A minibinder for MPN_351, one step at a time

The starting design is a 67-residue minibinder with four helices, set against a patch of helices and loops on MPN_351, a putative tRNA methyltransferase from Mycoplasma pneumoniae. All structures and outcomes here are computed, and none has been checked by experiment.

Target sequence: MKRRISTIANLVLQQKPKAFYDIGCDHGYLARELVQQNPSLVGVNSDISANALGAAKGLLKDHTNMHFITSDGFDLLPNLNLDPAVGVIAGLGGLKIMQILAQHNNFLKHFVLQPQSNIIELRRFLSANQWTITTETLVEERGFIYLVLAVDKTKAQTQYLTEEQMILGPHLVNFTDKQMLVKYYNGLLKNFTARLNPSQFDSQVIHVLNKII

Starting binder: MPFPKNAIKALADYRDRRRADDDGDDDDEGRDRELTSDDIRELIEAIKPELTPEEYKSLKKFFFGED

Predicted starting complex, target first:
Amino acid sequence: MKRRISTIANLVLQQKPKAFYDIGCDHGYLARELVQQNPSLVGVNSDISANALGAAKGLLKDHTNMHFITSDGFDLLPNLNLDPAVGVIAGLGGLKIMQILAQHNNFLKHFVLQPQSNIIELRRFLSANQWTITTETLVEERGFIYLVLAVDKTKAQTQYLTEEQMILGPHLVNFTDKQMLVKYYNGLLKNFTARLNPSQFDSQVIHVLNKII
Amino acid sequence: MPFPKNAIKALADYRDRRRADDDGDDDDEGRDRELTSDDIRELIEAIKPELTPEEYKSLKKFFFGED
């Protein structure tokens, strides 16, 4: 838990934000990490679970810059007009992240994402919606390897990703821990080769991964 | 082909409703698992009556590369 949350927090702080929006904040551990490193941050912490937000309020009770919103409305977050502002969507499946980003009303131009599934489809979505992937990194926690990525919509020249880039990650191919990277790609290959009725995209994923591994 | 934003929303909303209705034996965390092509086809076909023909075609192209 601590490695994944710290990795997310580091990517958020690299944006030098004045505000963050933790969408699906759960018990508030990311917000705690962020305010410990920068107490001046303003945070909007939202979750559908009132119980999770109750825990987050307790955890962050000494931080007056934290706001808590019970909402299923990922697209209803208030614009505080604090720039730079960074949205965080972590610990959710790729389909859910796509939904949240599709409903977003464009006031957030920076996100840090930690998808738990369907990462290739998420990259395809990001490319098709002119989100530039600026950073990709891997973190291992409790035997699982997680992708964390930063995306940006402020750049004028968003290039569409190639299919190979959607599969491998446009920046992930340069990840310095090559043993972890190979383990990550092998995990993808195993999942795709186990599929009974592969689509055209599934077959291309297998082809690309076999070339790299 | 244009990106199917409204169709992605419909698909995700349907999956959320199915996860909320699924009372599997004490297994809450399986809901974040990787969706295979078969899983996504099932979801798309389930919401097909809510889609225009163009939205249906766009979803299949987006997820499967099919025309």
């Amino acid at each position: 838990m601590k490695r994944r949350i710290s990795t997310i927090a580091n990517l958020v702080l690299q944006q030098k934000p004045k505000a963050f929006y933790d969408i699906g904040c759960d018990h508030g551990y990311l917000a705690r990490e962020l305010v410990q490193q920068n107490p001046s941050l303003v945070g909007v912490n939202s979750d559908i679970s009132a119980n999770a937000l109750g825990a987050a309020k307790g955890l962050l009770k000494d931080h007056t810059n934290m706001h808590f919103i019970t909402s299923d409305g990922f697209d209803l977050l208030p614009n505080l007009n604090l720039d730079p502002a960074v949205g965080v969507i972590a610990g959710l499946g790729g389909l859910k992240i796509m939904q949240i980003l599709a409903q977003h009303n464009n006031f957030l131009k920076h996100f840090v994402l930690q998808p738990q599934s369907n990462i290739i489809e998420l990259r395809r979505f990001l490319s098709a919606n002119q989100w530039t992937i600026t950073t990709e990194t891997l973190v291992e926690e409790r035997g699982f390897i997680y992708l964390v990525l930063a995306v940006d919509k402020t750049k004028a020249q968003t290039q569409y990703l190639t299919e190979e880039q959607m599969i491998l990650g446009p920046h992930l191919v340069n990840f310095t821990d090559k043993q972890m990277l190979v383990k990550y790609y092998n995990g993808l290959l195993k999942n795709f080769t186990a599929r009974l009725n592969p689509s055209q995209f599934d077959s291309q994923v297998i082809h690309v991964l076999n070339k790299i591994i | 082909m244009p990106f199917p934003k409204n169709a992605i929303k419909a698909l995700a909303d349907y999956r959320d409703r199915r996860r909320a209705d699924d009372d599997g034996d004490d297994d809450d965390e399986g809901r974040d698992r990787e969706l295979t092509s078969d899983d996504i086809r099932e979801l798309i076909e389930a919401i097909k009556p809510e889609l225009t023909p163009e939205e249906y075609k766009s979803l299949k192209k987006f997820f499967f590369g099919e025309d």

The binder's first helix lies along the target's Leu95, Lys96, Met98 and Gln99. Its middle stretch meets target loops at Ser117, Asn118 and Arg195, while its Phe3, Phe62 and Phe63 rest on the target helix carrying Glu121 and Phe125. Each step makes one or more swaps in the reference, the best binder so far, and is judged against it.

The first step changes aspartate 32 to asparagine in the second helix, where the aspartate's backbone hydrogen-bonds to target Ser117. The swap is predicted to stabilize the complex and becomes the reference. Asn32 keeps that bond, adds hydrogen bonds to the target backbone at Gly91 and Gly93, and nestles against target Leu92 and Gln116. Unlike a carboxylate, an amide can donate hydrogen bonds, which probably suits this loop's exposed backbone.

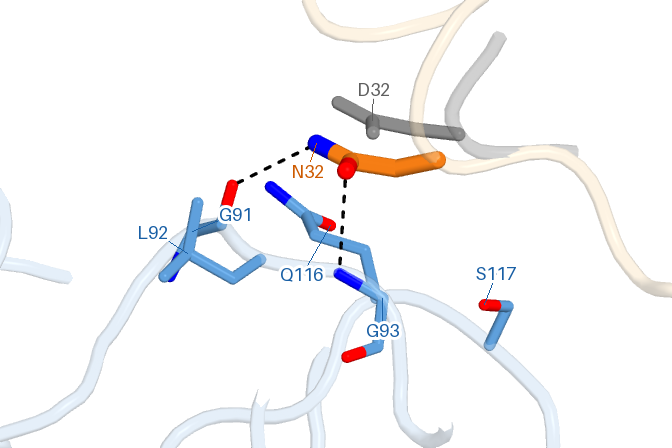
Aspartate 32 (gray) to asparagine (orange), with target Gly91, Leu92, Gly93, Gln116 and Ser117 in blue. Here and below, any dashes link polar atoms that lie close in one sampled model; the text counts only contacts that most of the models share.

Next comes threonine 36 to glutamine, at a loop position resting against target Arg195. It comes out behind in the prediction and is dropped. Gln36 still meets Arg195, but binder Lys5 and Ala12 lose their packing against target Ala102 and Leu95, respectively, so the cost may be indirect.

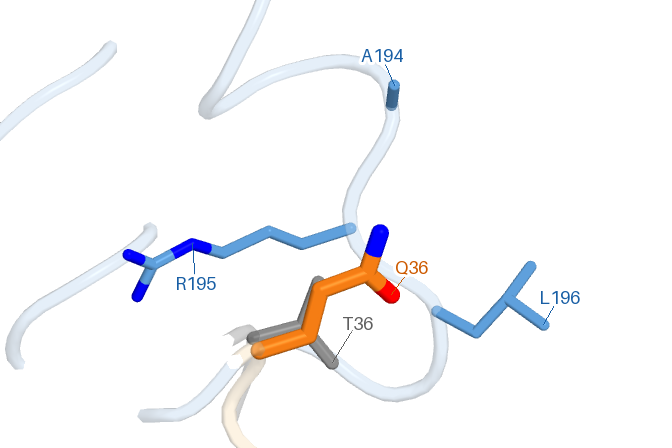
Threonine 36 to glutamine, beside target Ala194, Arg195 and Leu196.

In the fourth helix, phenylalanine 63 to valine replaces a ring that lies against target Glu121. This is predicted to be severely damaging, and Phe63 stays. The binder can no longer be placed reliably on the target. Valine may be too small to fill the ring's space.

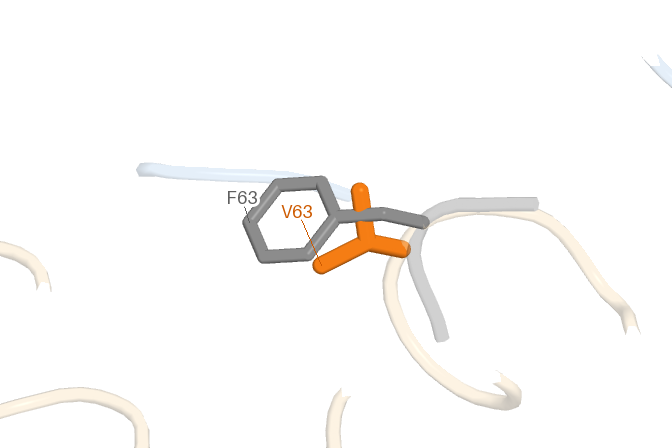
Phenylalanine 63 to valine, with the old binder laid onto the new pose.

Arginine 31 to valine alters a second-helix residue with no lasting target contact. The swap is predicted to diminish binding sharply and is discarded. Val31 finds no regular partner either, and contacts shift elsewhere, with binder Arg41 losing a hydrogen bond to the backbone of target Asn197. Local contacts do not explain so large a drop, though valine's poor fit in helices may contribute.

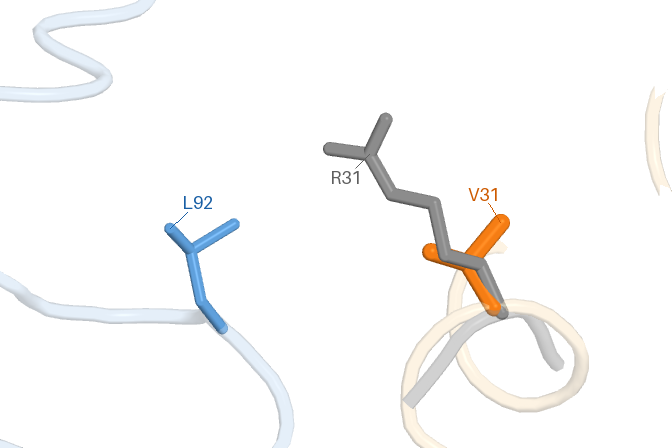
Arginine 31 to valine, near target Leu92.

Isoleucine 40 to asparagine changes a third-helix residue that only grazes target Asn118. The result is computed to be unfavorable, so the reference stands. Asn40 merely brushes target Asn118 and Glu121, and binder Asn32 loses its packing with target Leu92. The isoleucine may help hold the binder's own core together.

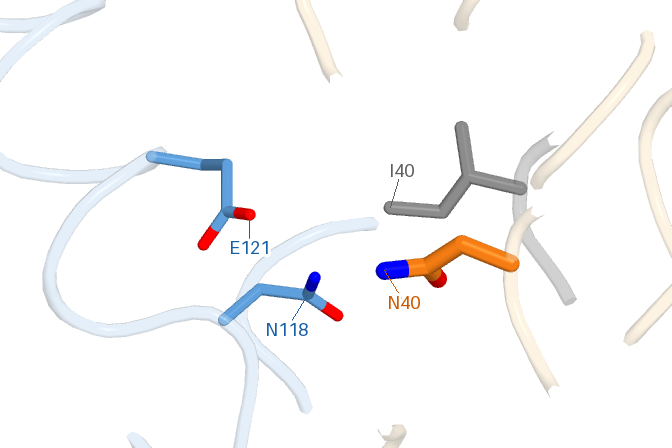
Isoleucine 40 to asparagine, with target Asn118 and Glu121.

The next step pairs lysine 9 to histidine with phenylalanine 63 to tyrosine. Lys9, in the first helix, skims target Gln99, while Phe63 leans on target Glu121. Together the swaps are predicted to destabilize the complex greatly, and neither is kept. No dependable bound arrangement emerges. The earlier valine result casts suspicion on position 63, but the histidine cannot be cleared.

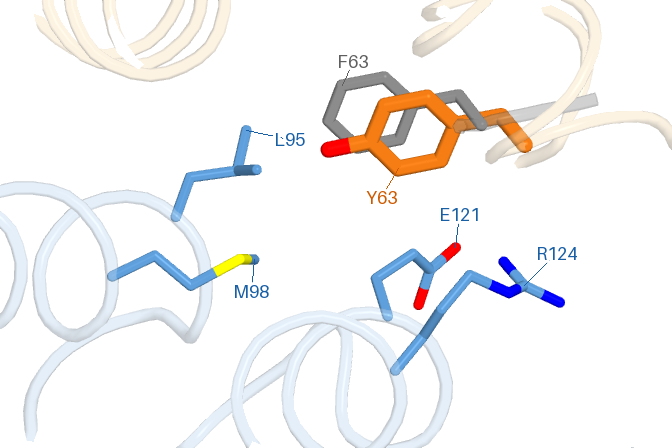
Phenylalanine 63 to tyrosine, among target Leu95, Met98, Glu121 and Arg124.

Isoleucine 8 to leucine, arginine 33 to lysine and phenylalanine 64 to leucine arrive together. Ile8, in the first helix, lightly touches target Leu95, Met98 and Gln99, and loop residue Arg33 grazes target Ser117 and Asn118. Phe64, in the fourth helix, sits against target Ser199 and bonds backbone to backbone with target Gln200 and Phe201. The trio comes out slightly ahead in the prediction and becomes the reference. Leu8 settles against Met98, Lys33 remains peripheral, and Leu64 keeps Ser199 but loses the backbone bonds. Snugger packing at position 8 could help, though no swap is tested alone.

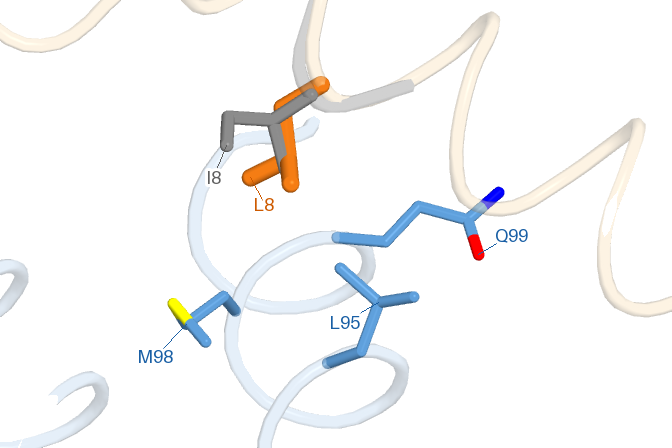
Isoleucine 8 to leucine, with target Leu95, Met98 and Gln99.

Proline 2 to lysine is then combined with alanine 12 to valine. Pro2, in the opening loop, has no consistent target partner, while Ala12, in the first helix, meets target Leu95 and Gln99. The pair is predicted to boost binding and is carried forward. Lys2 stays free, and Val12 adds packing against target Lys96, although binder Asp16 loses its salt bridge to that lysine. Binder Phe63 now reaches target Leu95. Valine plausibly fills the space better, but Lys2 may share the credit.

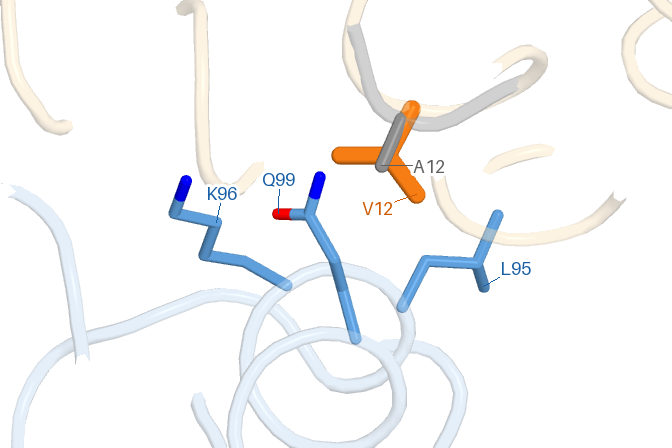
Alanine 12 to valine, with target Leu95, Lys96 and Gln99.

Lysine 5 to proline changes a first-helix residue that rests on target Ala102 and hydrogen-bonds through its backbone to target Gln103. This is predicted to be damaging, and Lys5 remains. Pro5 loses the bond and hardly reaches Ala102, while binder Phe3 and Asp13 lose their respective contacts with target Asn129 and Gln99. Proline's rigid ring and missing backbone NH may unsettle this end of the helix.

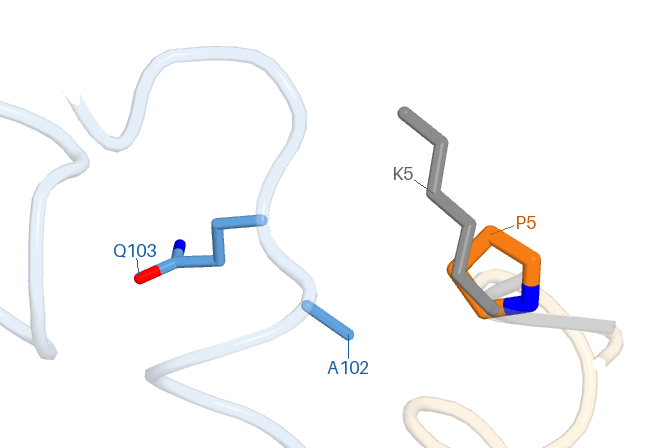
Lysine 5 to proline, beside target Ala102 and Gln103.

Lysine 61 to arginine affects a fourth-helix residue in glancing contact with target Phe201. The swap is predicted to be tolerated, with no clear gain, so the reference holds. Arg61 is just as peripheral and carries the same charge, which probably explains the tie.

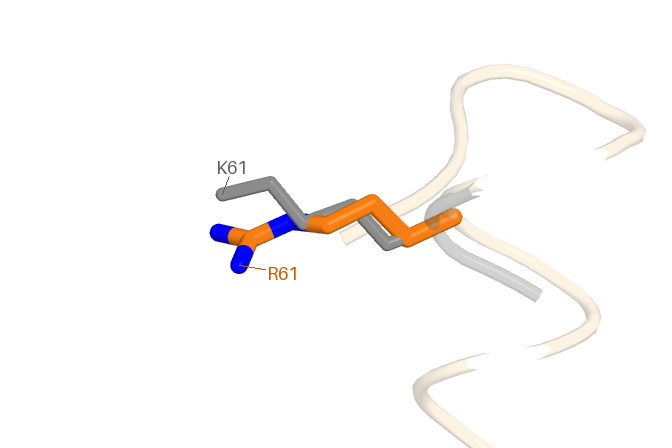
Lysine 61 to arginine on the binder.

Another step joins methionine 1 to proline with lysine 5 to proline. Met1, at the chain's tip, has no settled target contact, while Lys5 engages target Ala102 and Gln103. The combination is computed to be unfavorable and is set aside. Pro1 gains no partner, and the losses seen with Pro5 alone recur, pointing to position 5 as the likely cause.

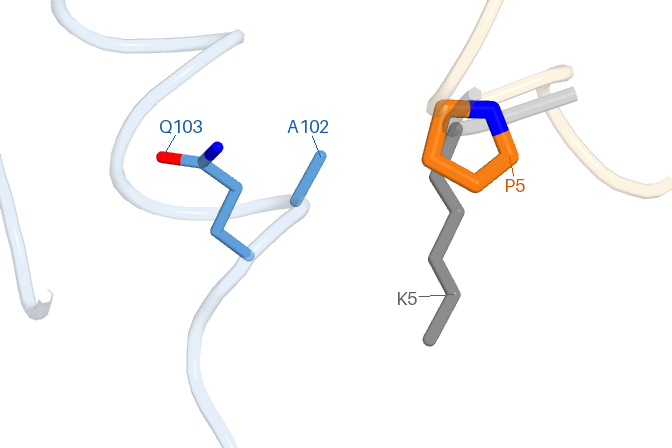
Lysine 5 to proline in the paired swap, with target Ala102 and Gln103.

In the central loop, lysine 33 to serine accompanies leucine 35 to valine. Lys33 brushes target Ser117 and Asn118, and the backbone of Leu35 bonds to that same Asn118. The pair comes out slightly behind in the prediction and is not kept. Ser33 hydrogen-bonds to Ser117, and Val35 keeps its backbone bond while meeting target Leu95. However, binder Leu8 and Asn32 lose packing against target Gln99 and Gln116, respectively, perhaps offsetting those gains.

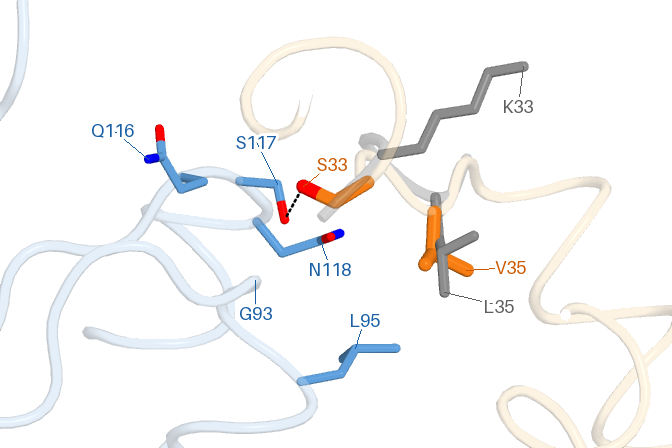
Lysine 33 to serine and leucine 35 to valine, with target Gly93, Leu95, Gln116, Ser117 and Asn118.

Aspartate 16 to glutamine and aspartate 38 to glutamine each remove a negative charge. Asp16, in the first helix, now scarcely reaches target Lys96, while Asp38, in the third, hydrogen-bonds to target Asn197. The prediction comes out level, leaving the reference unchanged. Gln16 remains marginal and Gln38 lets go of the target, suggesting that the Asn197 bond is dispensable.

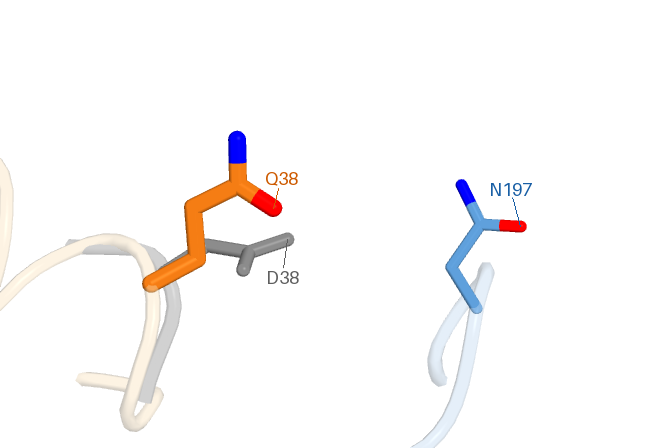
Aspartate 38 to glutamine, near target Asn197.

Lysine 9 to threonine is paired with leucine 35 to tyrosine. Lys9 now lies against target Gln99, and Leu35 has its backbone bond to target Asn118. The change is computed to be roughly neutral and is not adopted. Thr9 hydrogen-bonds to target Gln103 and, through its backbone, to Gln99. Tyr35 retains the Asn118 bond and leans on target Leu95. The contacts do not explain why these additions bring no benefit.

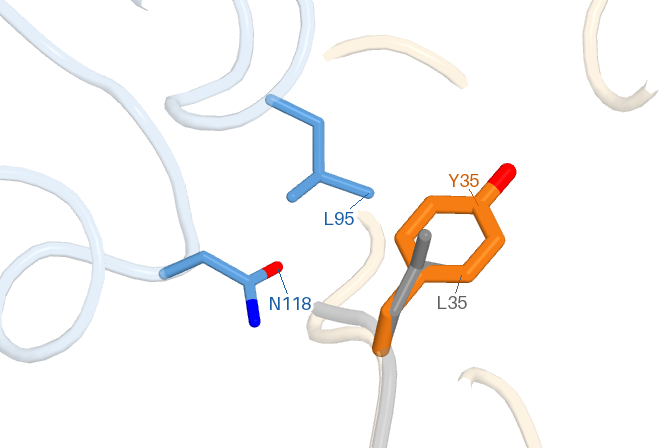
Leucine 35 to tyrosine, with target Leu95 and Asn118.

The best design overall is the reference set at the eighth step, carrying Lys2, Leu8, Val12, Asn32, Lys33 and Leu64. It comes out far ahead of the start in the prediction, with a confidently modelled interface.

Final binder: MKFPKNALKALVDYRDRRRADDDGDDDDEGRNKELTSDDIRELIEAIKPELTPEEYKSLKKFFLGED

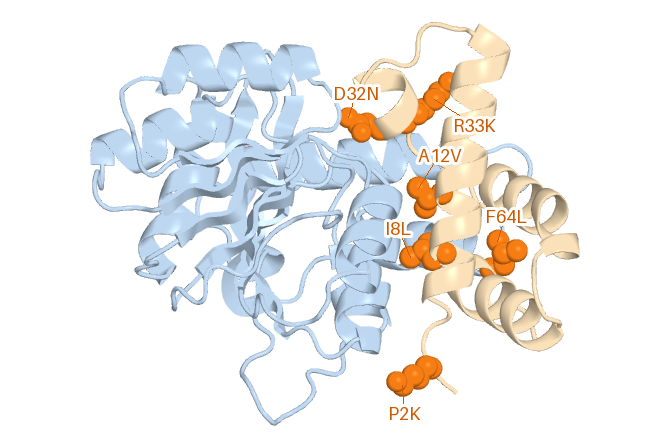
The final complex, with the target pale blue, the binder pale orange and side chains that differ from the start as orange spheres.

The predictions favor an amide at binder position 32, facing the backbone of target Gly91 and Gly93, the only gain traced to a single swap. They also favor aliphatic side chains at binder positions 8 and 12 along target Leu95 to Gln99, though Leu8 and Val12 arrive with other swaps. Phenylalanine is preferred at binder position 63. Binder Phe3 and Phe62 cover target Phe125, and binder Glu34 forms a salt bridge with target Arg195, but these positions are never varied.

On the binder, the predictions argue against proline at 5, valine at 31 or 63, glutamine at 36 and asparagine at 40. Residues with little target contact can still matter, and extra hydrogen bonds alone do not ensure better predicted binding.